Q: The site on this XRE family transcriptional regulator from Bacillaceae mixes greasy leucines with charged and polar side chains, across helices and loops. A binder has to cover the grease without burying polar groups that lack partners. What is the starting point?

A: The binder is a nanobody, numbered sequentially along its chain, not by an antibody scheme. All structures here are models, and every verdict on binding is computed from them rather than measured.

Target: MRELNLDDLLELADEEDKLLNKKLKISKIIYETMKERNLSMKKVADQIEGIGSANISRIVHGENYKINALLKVLELLDLELEVVSKKVEK

Starting nanobody: QVQLQESGGGLVQAGGSLRLSCAASGTIDDLLVYGWYRQAPGKERELVAGIFPSGSTNYADSVKSRFTISRDNAKNTVYLQMNSLKPEDTAVYYCAALHLYDPDENYWGQGTQVTVSS

Structure prediction before any mutation:
């Protein structure tokens, strides 16, 4: 049966991989919302001043992008970010 | 659909090097994560290295600093450069591809044998 698991690839961790994992959790929701609403990267970018298709592509591919670009895309898609505290270990 | 074909395996002396290639063909999505897995006789298949659409790479601890995964997007080919090979690296090496967001899109190659002699 299937043995390939994205989580295993993400858990071969150095610090950069931990960041990618977090970005991809956000990007997945954006990708799914765009697909559900039949929105291309161009259609999304056209509705946001100062945002081009390259910004959307960087988000979807888990590349580096500015937080302001992410927030504008989330607002357009009626998505909300929630930040919660973790238990801190010393 | 995507087909993956590995090449570059063979017999090599300990301390030597090999480069494996994985040629992808078919309908190639730019959201695929590529990985190399290996399976030695009597052992479970293990992840060796992965490369994400972003270009980020990762490696199993057992191969860090000795193996390098890379990608040539123009050729739709992924490589595994294996240096300082040890007998415990002996295994069948498999190329695999996984879509970041669609779990039903995953593909395996047929494997290539790597044998490292002492």
């Amino acid at each position: 049966m299937r043995e390939l698991n994205l989580d295993d690839l993400l858990e071969l961790a150095d610090e950069e991989d931990k960041l990618l994992n977090k970005k991809l959790k956000i990007s997945k929701i954006i990708y799914e919302t765009m697909k559900e609403r039949n929105l291309s990267m161009k259609k999304v970018a056209d509705q946001i001043e100062g945002i081009g298709s390259a910004n959307i592509s960087r988000i979807v591919h888990g590349e580096n992008y500015k937080i302001n670009a992410l927030l504008k895309v989330l607002e357009l898609l009626d998505l909300e970010l929630e930040v919660v505290s973790k238990k801190v270990e010393k | 659909q995507v087909q993956l074909q590995e090449s570059g395996g063979g017999l090599v002396q300990a301390g030597g090097s090999l480069r494996l290639s994985c040629a992808a063909s078919g309908t190639i999505d730019d959201l695929l994560v590529y990985g190399w897995y290996r399976q030695a006789p009597g052992k479970e298949r293990e992840l060796v290295a992965g490369i994400f659409p972003s270009g980020s790479t990762n490696y199993a601890d057992s191969v860090k600093s000795r193996f390098t995964i890379s990608r040539d997007n123009a050729k739709n080919t992924v490589y595994l450069q294996m240096n300082s090979l040890k007998p415990e690296d002996t295994a069948v090496y498999y190329c695999a591809a996984l879509h970041l967001y669609d779990p039903d899109e995953n593909y395996w190659g047929q494997g290539t044998q790597v044998t490292v002699s002492s």

Each mutant changes the nanobody and is compared with the working design, the best one so far.

Q: What does Phe52Leu + Leu100Lys do?

A: It is predicted to bind far worse. Phe52 in CDR2 rests against the target's Leu9, Leu10, Leu20 and Leu24, while Leu100 in CDR3 meets target Leu6 and Leu24. The mutant cannot be placed reliably, so its contacts are unknown. Shrinking one hydrophobic side chain and charging another probably suits this leucine cluster poorly, but their effects cannot be separated.

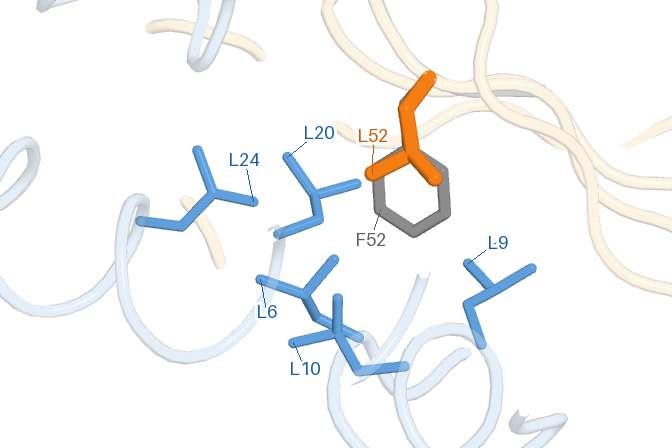
Phe52Leu is overlaid on the earlier pose near target Leu6, Leu9, Leu10, Leu20 and Leu24, with the old side chain gray, the new one orange and target residues blue. Throughout, dashed lines are the polar contacts of just the one model drawn; the text goes by what most predictions agree on, which may be fewer bonds.

Q: And Phe52Arg by itself?

A: The modelled interaction gets weaker, again with no dependable pose. Arginine is large, but it brings a charge where the phenyl ring lies among leucines. The likely cost is stripping water from that charge while giving up a hydrophobic fit.

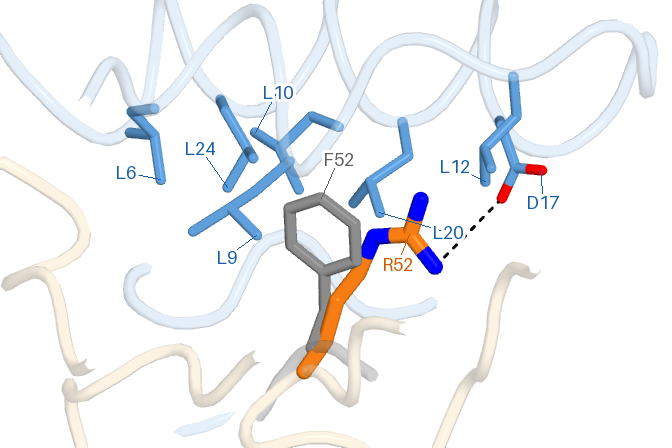
Phe52Arg is shown with target Leu6, Leu9, Leu10, Leu12, Asp17, Leu20 and Leu24.

Q: How does Phe52Pro + Tyr101Thr fare?

A: It comes out far behind in the prediction. Tyr101 in CDR3 lies along the target's Ser27, Lys28 and Tyr31 and hydrogen-bonds to the backbone of target Val60. No trustworthy arrangement emerges for the mutant. Two aromatic rings disappear and proline constrains the CDR2 backbone, any of which could contribute.

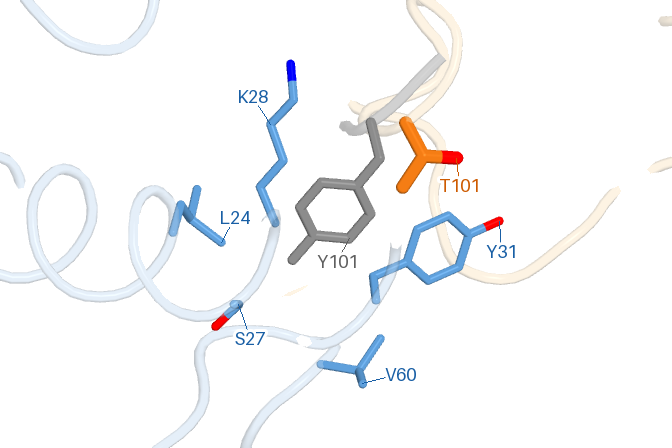
Tyr101Thr is overlaid on the earlier pose beside target Leu24, Ser27, Lys28, Tyr31 and Val60.

Q: What about Gly50Ala + Asp104Gly?

A: Predicted binding is about the same. In CDR2, Gly50 only grazes target Leu9, and alanine's methyl makes real contact. Position 104 in CDR3 has no lasting contact either way. The binder's Tyr37 also gains target Leu9, and its Ser54 engages target His61 and Gly62, without net benefit. The working design remains the starting one.

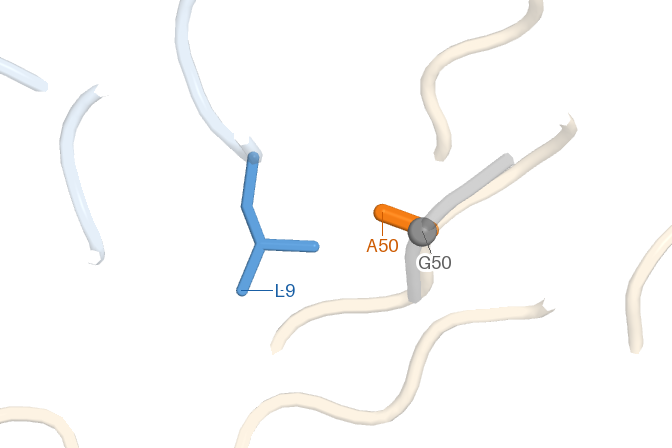
Gly50Ala is shown next to target Leu9.

Q: What happens with Asn58Arg?

A: The calculation favors it, and it becomes the working design. This CDR2 asparagine touches target Leu12 and Asp17 and hydrogen-bonds to the backbone of target Leu9. Arginine keeps all that, and adds contact with the target's Ala13, a salt bridge to its Asp17 and a hydrogen bond to its Asn21. Longer reach plausibly helps, though this mutant cannot distinguish reach from charge.

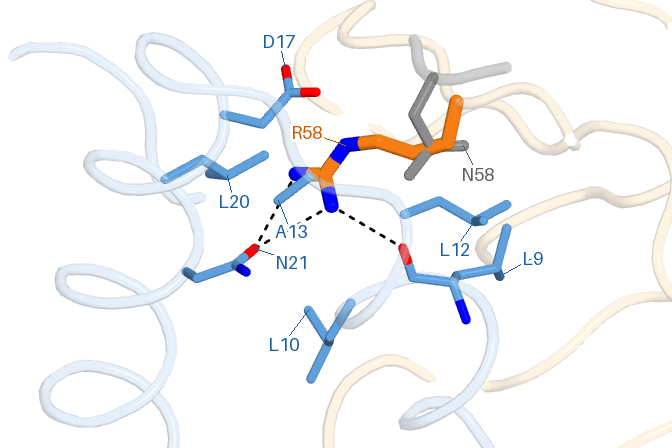
Asn58Arg is shown with target Leu9, Leu10, Leu12, Ala13, Asp17, Leu20 and Asn21.

Q: What does Asn106Gln change?

A: The prediction stays level, so it is not kept. Both CDR3 amides lie against target Leu4, and the longer glutamine also hydrogen-bonds to that residue's backbone. Such a bond may do little more than replace one to water.

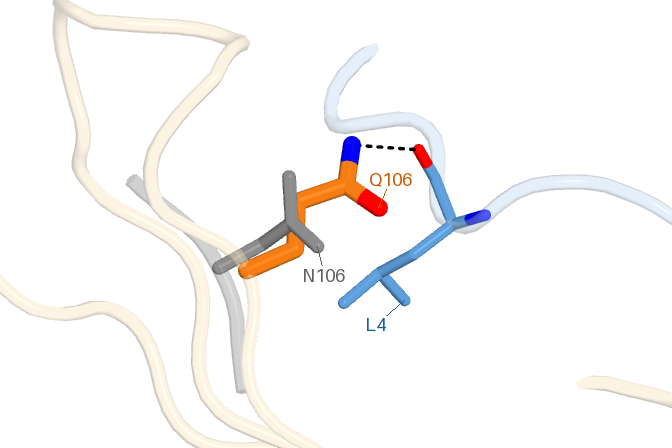
Asn106Gln is shown beside target Leu4.

Q: And Tyr101Val?

A: It is predicted to impair binding severely, and the mutant's placement is uncertain. Tyrosine spans the target's Ser27, Lys28, Tyr31 and Val60 and bonds to the Val60 backbone. Valine is hydrophobic but short, with no hydroxyl. Together with the mutant carrying threonine here, this suggests that a small branched side chain cannot stand in for the ring.

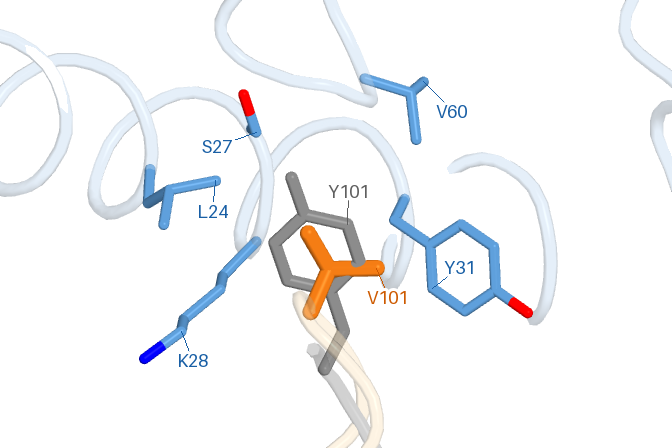
Tyr101Val is shown with target Leu24, Ser27, Lys28, Tyr31 and Val60.

Q: How about Tyr107His?

A: The modelled interaction is essentially unchanged. This CDR3 tyrosine merely brushes target Leu4, and histidine makes no persistent contact, so there seems little to lose. Tyr107 stays.

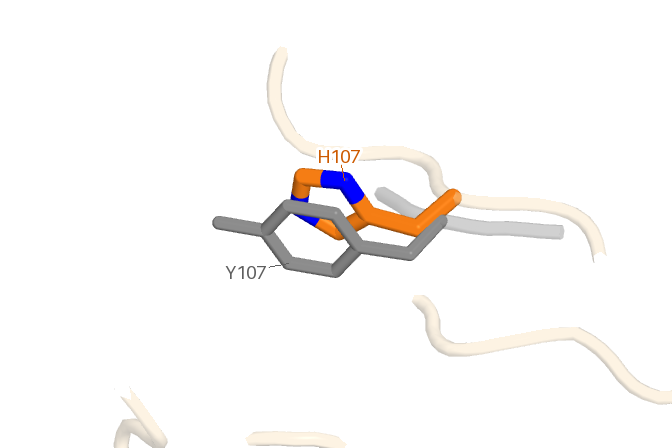
Tyr107His is shown with no target residue near enough to draw.

Q: What comes of Ser56Lys?

A: It is neither favored nor disfavored by the calculation, and is left behind. Serine in CDR2 hardly reaches target Asp17 and Leu20, whereas lysine contacts both and forms a salt bridge with the aspartate. The binder's Arg58 gains a bond to the target Asp17 backbone, but its Phe52 loses target Leu6. A second positive charge on an aspartate that is already paired may add little.

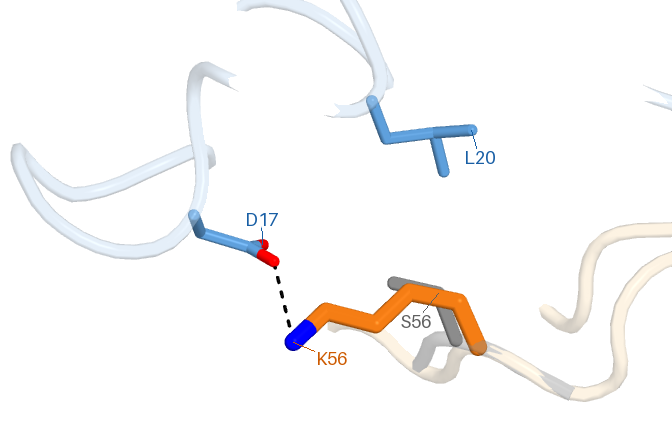
Ser56Lys is shown with target Asp17 and Leu20.

Q: Where does Arg58Met land?

A: About even with the working design in the prediction, so arginine stays. Methionine loses the salt bridge and both hydrogen bonds but still covers the target's Leu12, Ala13 and Asp17, while binder Tyr101 gains a hydrogen bond to target Ser27. This suggests that a long side chain covering the patch matters more than its charge.

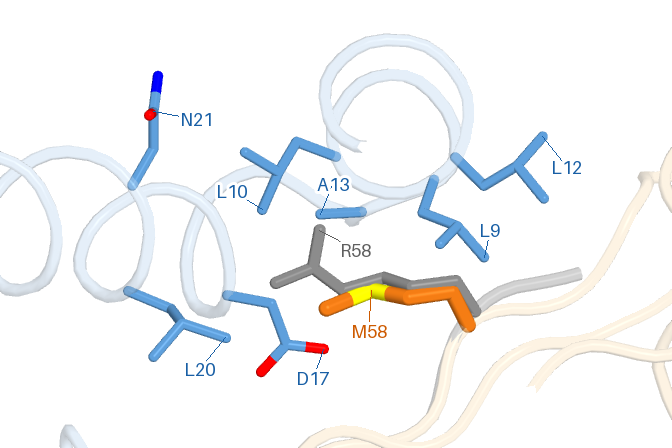
Arg58Met is shown with target Leu9, Leu10, Leu12, Ala13, Asp17, Leu20 and Asn21.

Q: What does Asp30Ser + Leu98Val do?

A: The pair is predicted to improve binding, and both join the working design. In CDR1, serine keeps one hydrogen bond to target His61 but loses the aspartate's backbone bond and close contact with it. In CDR3, valine retains target Leu4 but lets go of target Asn5 and Leu6.

Those losses do not explain a gain. Elsewhere, the binder's Arg58 bonds to the target Asp17 backbone, its Tyr101 bonds to target Ser27, and its Trp108 reaches target Glu3. Smaller side chains may let the interface settle differently, but neither mutation can be credited alone.

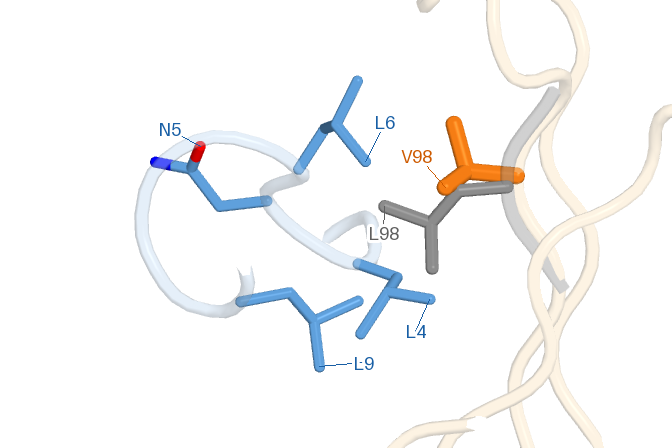
Leu98Val is shown with target Leu4, Asn5, Leu6 and Leu9.

Q: How does Asn106Gln behave in this background?

A: Once more, predicted binding holds steady. Asparagine now touches and hydrogen-bonds to target Glu3. Glutamine keeps the touch, adds target Leu4 and moves the bond to the Leu4 backbone, while binder Arg58 gains target Leu9. It looks like an even trade, and Asn106 remains.

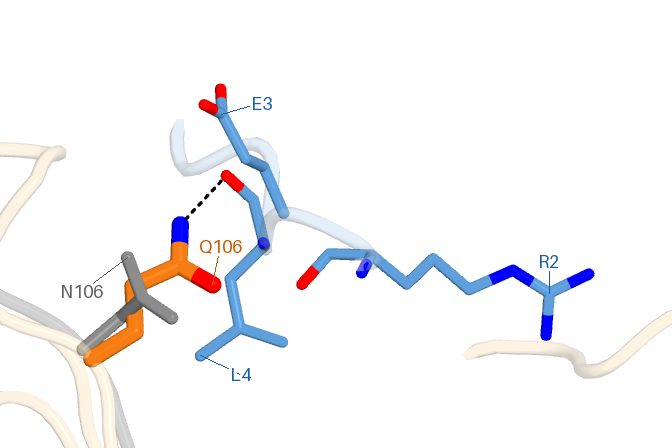
Asn106Gln is shown with target Arg2, Glu3 and Leu4.

Q: And Thr57Asp?

A: The calculation sees no real difference, so threonine stays. Either CDR2 residue only skims target Asp17, probably too loosely for the added negative charge to matter.

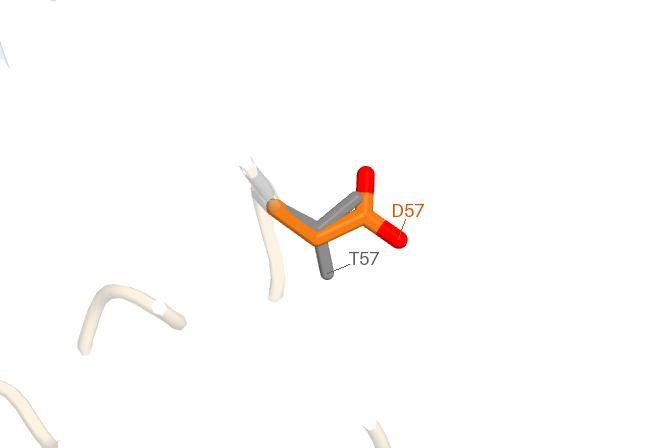
Thr57Asp is shown without target residues, as none is close enough.

Q: What about Leu31Asn + Leu100Tyr?

A: The modelled interaction gets much weaker, with no convincing pose. The binder's Leu31 in CDR1 sits against the target's Tyr31, Val60 and His61, and its Leu100 against target Leu6 and Leu24. Asparagine makes the first spot polar and tyrosine may crowd the second, but either or both could be responsible.

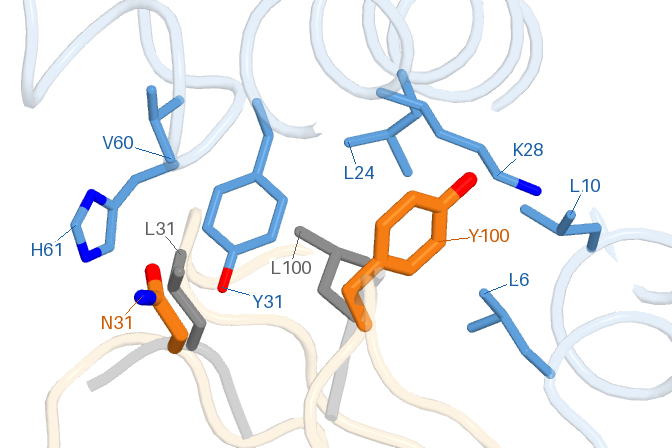
Leu31Asn + Leu100Tyr is overlaid on the earlier pose near target Leu6, Leu10, Leu24, Lys28, Tyr31, Val60 and His61.

Q: What does Tyr59Gln do?

A: It ties in the prediction and is not adopted. Both side chains at this CDR2 position have only glancing contact with target Leu12, which fits a peripheral role. New links from binder Arg58 to target Leu9, and from binder Asn106 to the target Leu4 backbone, bring no net gain.

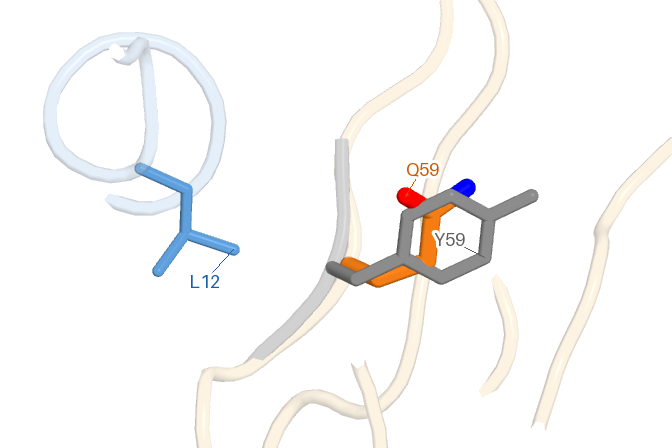
Tyr59Gln is shown near target Leu12.

Q: How does Pro53Leu fare?

A: It is strongly disfavored by the calculation. The CDR2 proline lightly touches target His61 and Glu63, and leucine presses more fully against the histidine. Binder Ser30 gains a backbone bond to that histidine, and binder Arg58 trades its bond to the target Asp17 backbone for contact with target Leu9. Meanwhile, the neighboring Phe52 loses target Leu9 and Leu24. Proline probably holds the loop in a shape that seats that ring.

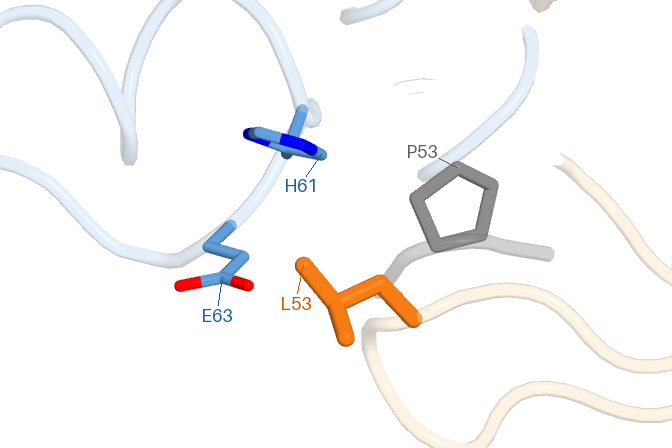
Pro53Leu is shown with target His61 and Glu63.

Q: And Gly50Ile?

A: This mutant is predicted to bind worse. Isoleucine makes the contact with target Leu9 that glycine nearly lacks, but binder Phe52 loses target Leu6 and Leu9, and framework Leu47 loses target Asp8. The binder's Asp104 also ends up near the like charge of target Glu3. Since the mutant carrying alanine here was tolerated, there seems to be room for a methyl but not a bulky branch.

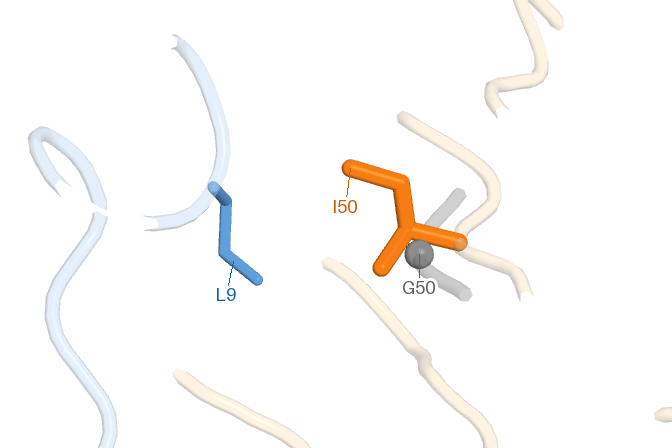
Gly50Ile is shown next to target Leu9.

Q: What happens with Ser56Thr?

A: It comes out ahead in the prediction and is carried forward. Serine scarcely meets target Leu20, while threonine, with one more methyl, rests against it. Lysine also reached that leucine, in an earlier background and without benefit, so contact alone is not the explanation. A compact side chain may supply it with less flexibility to lose and less disturbance nearby.

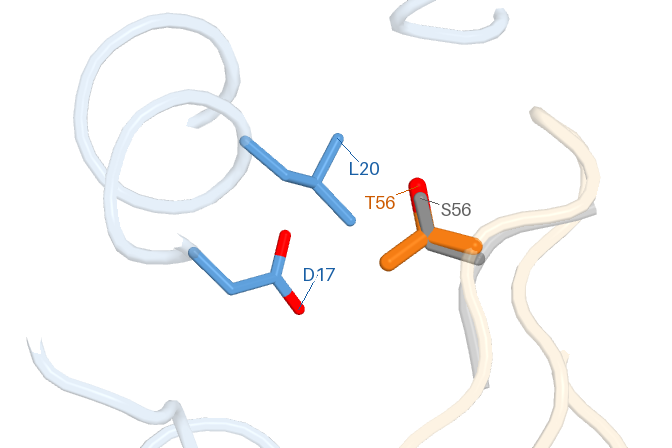
Ser56Thr is shown with target Asp17 and Leu20.

Q: Which design is best overall?

A: The one carrying Asp30Ser + Ser56Thr + Asn58Arg + Leu98Val. It is predicted to bind far better than the starting nanobody, although confidence in its modelled interface is only moderate.

Final nanobody: QVQLQESGGGLVQAGGSLRLSCAASGTIDSLLVYGWYRQAPGKERELVAGIFPSGTTRYADSVKSRFTISRDNAKNTVYLQMNSLKPEDTAVYYCAAVHLYDPDENYWGQGTQVTVSS

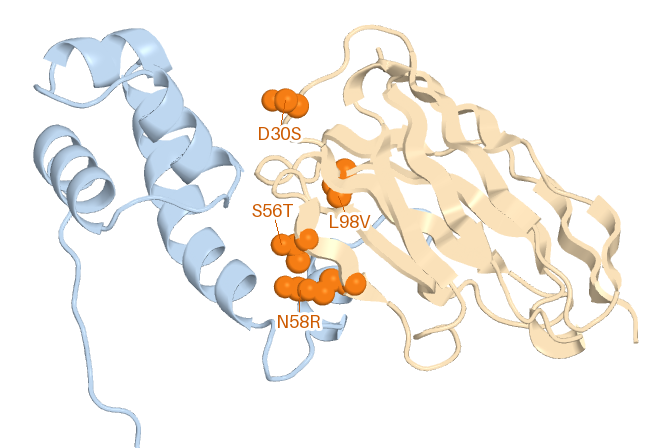
The final complex has the target in pale blue, the binder in pale orange and the side chains that differ from the start as orange spheres.

Q: What does this target want from a binder?

A: The predictions favor a hydrophobic center with aromatic anchors. The binder's Phe52 covers the target's Leu6, Leu9, Leu10, Leu20 and Leu24. Its Tyr101 spans target Ser27, Lys28, Tyr31 and Val60, combining a broad surface with hydrogen bonds. Binder leucines at 31 and 100 appear worth keeping, though they were only changed alongside other positions. The framework's Tyr37 and Trp108 cover target Leu4, and its Leu47 covers target Leu9 and Leu12.

Around that center, the calculation favors a long side chain at binder position 58, arginine or methionine, over target Leu12, Ala13 and Asp17, and a compact threonine at 56 against target Leu20. Serine at 30 and valine at 98 are favored as a pair.

The predictions argue against a charge at binder position 52, a small branched residue at 101, bulk at 50 and swapping Pro53 for leucine. Extra polar bonds at the rim earn little in these models, and a new contact is a poor bargain when it unseats Phe52 from the target's leucines.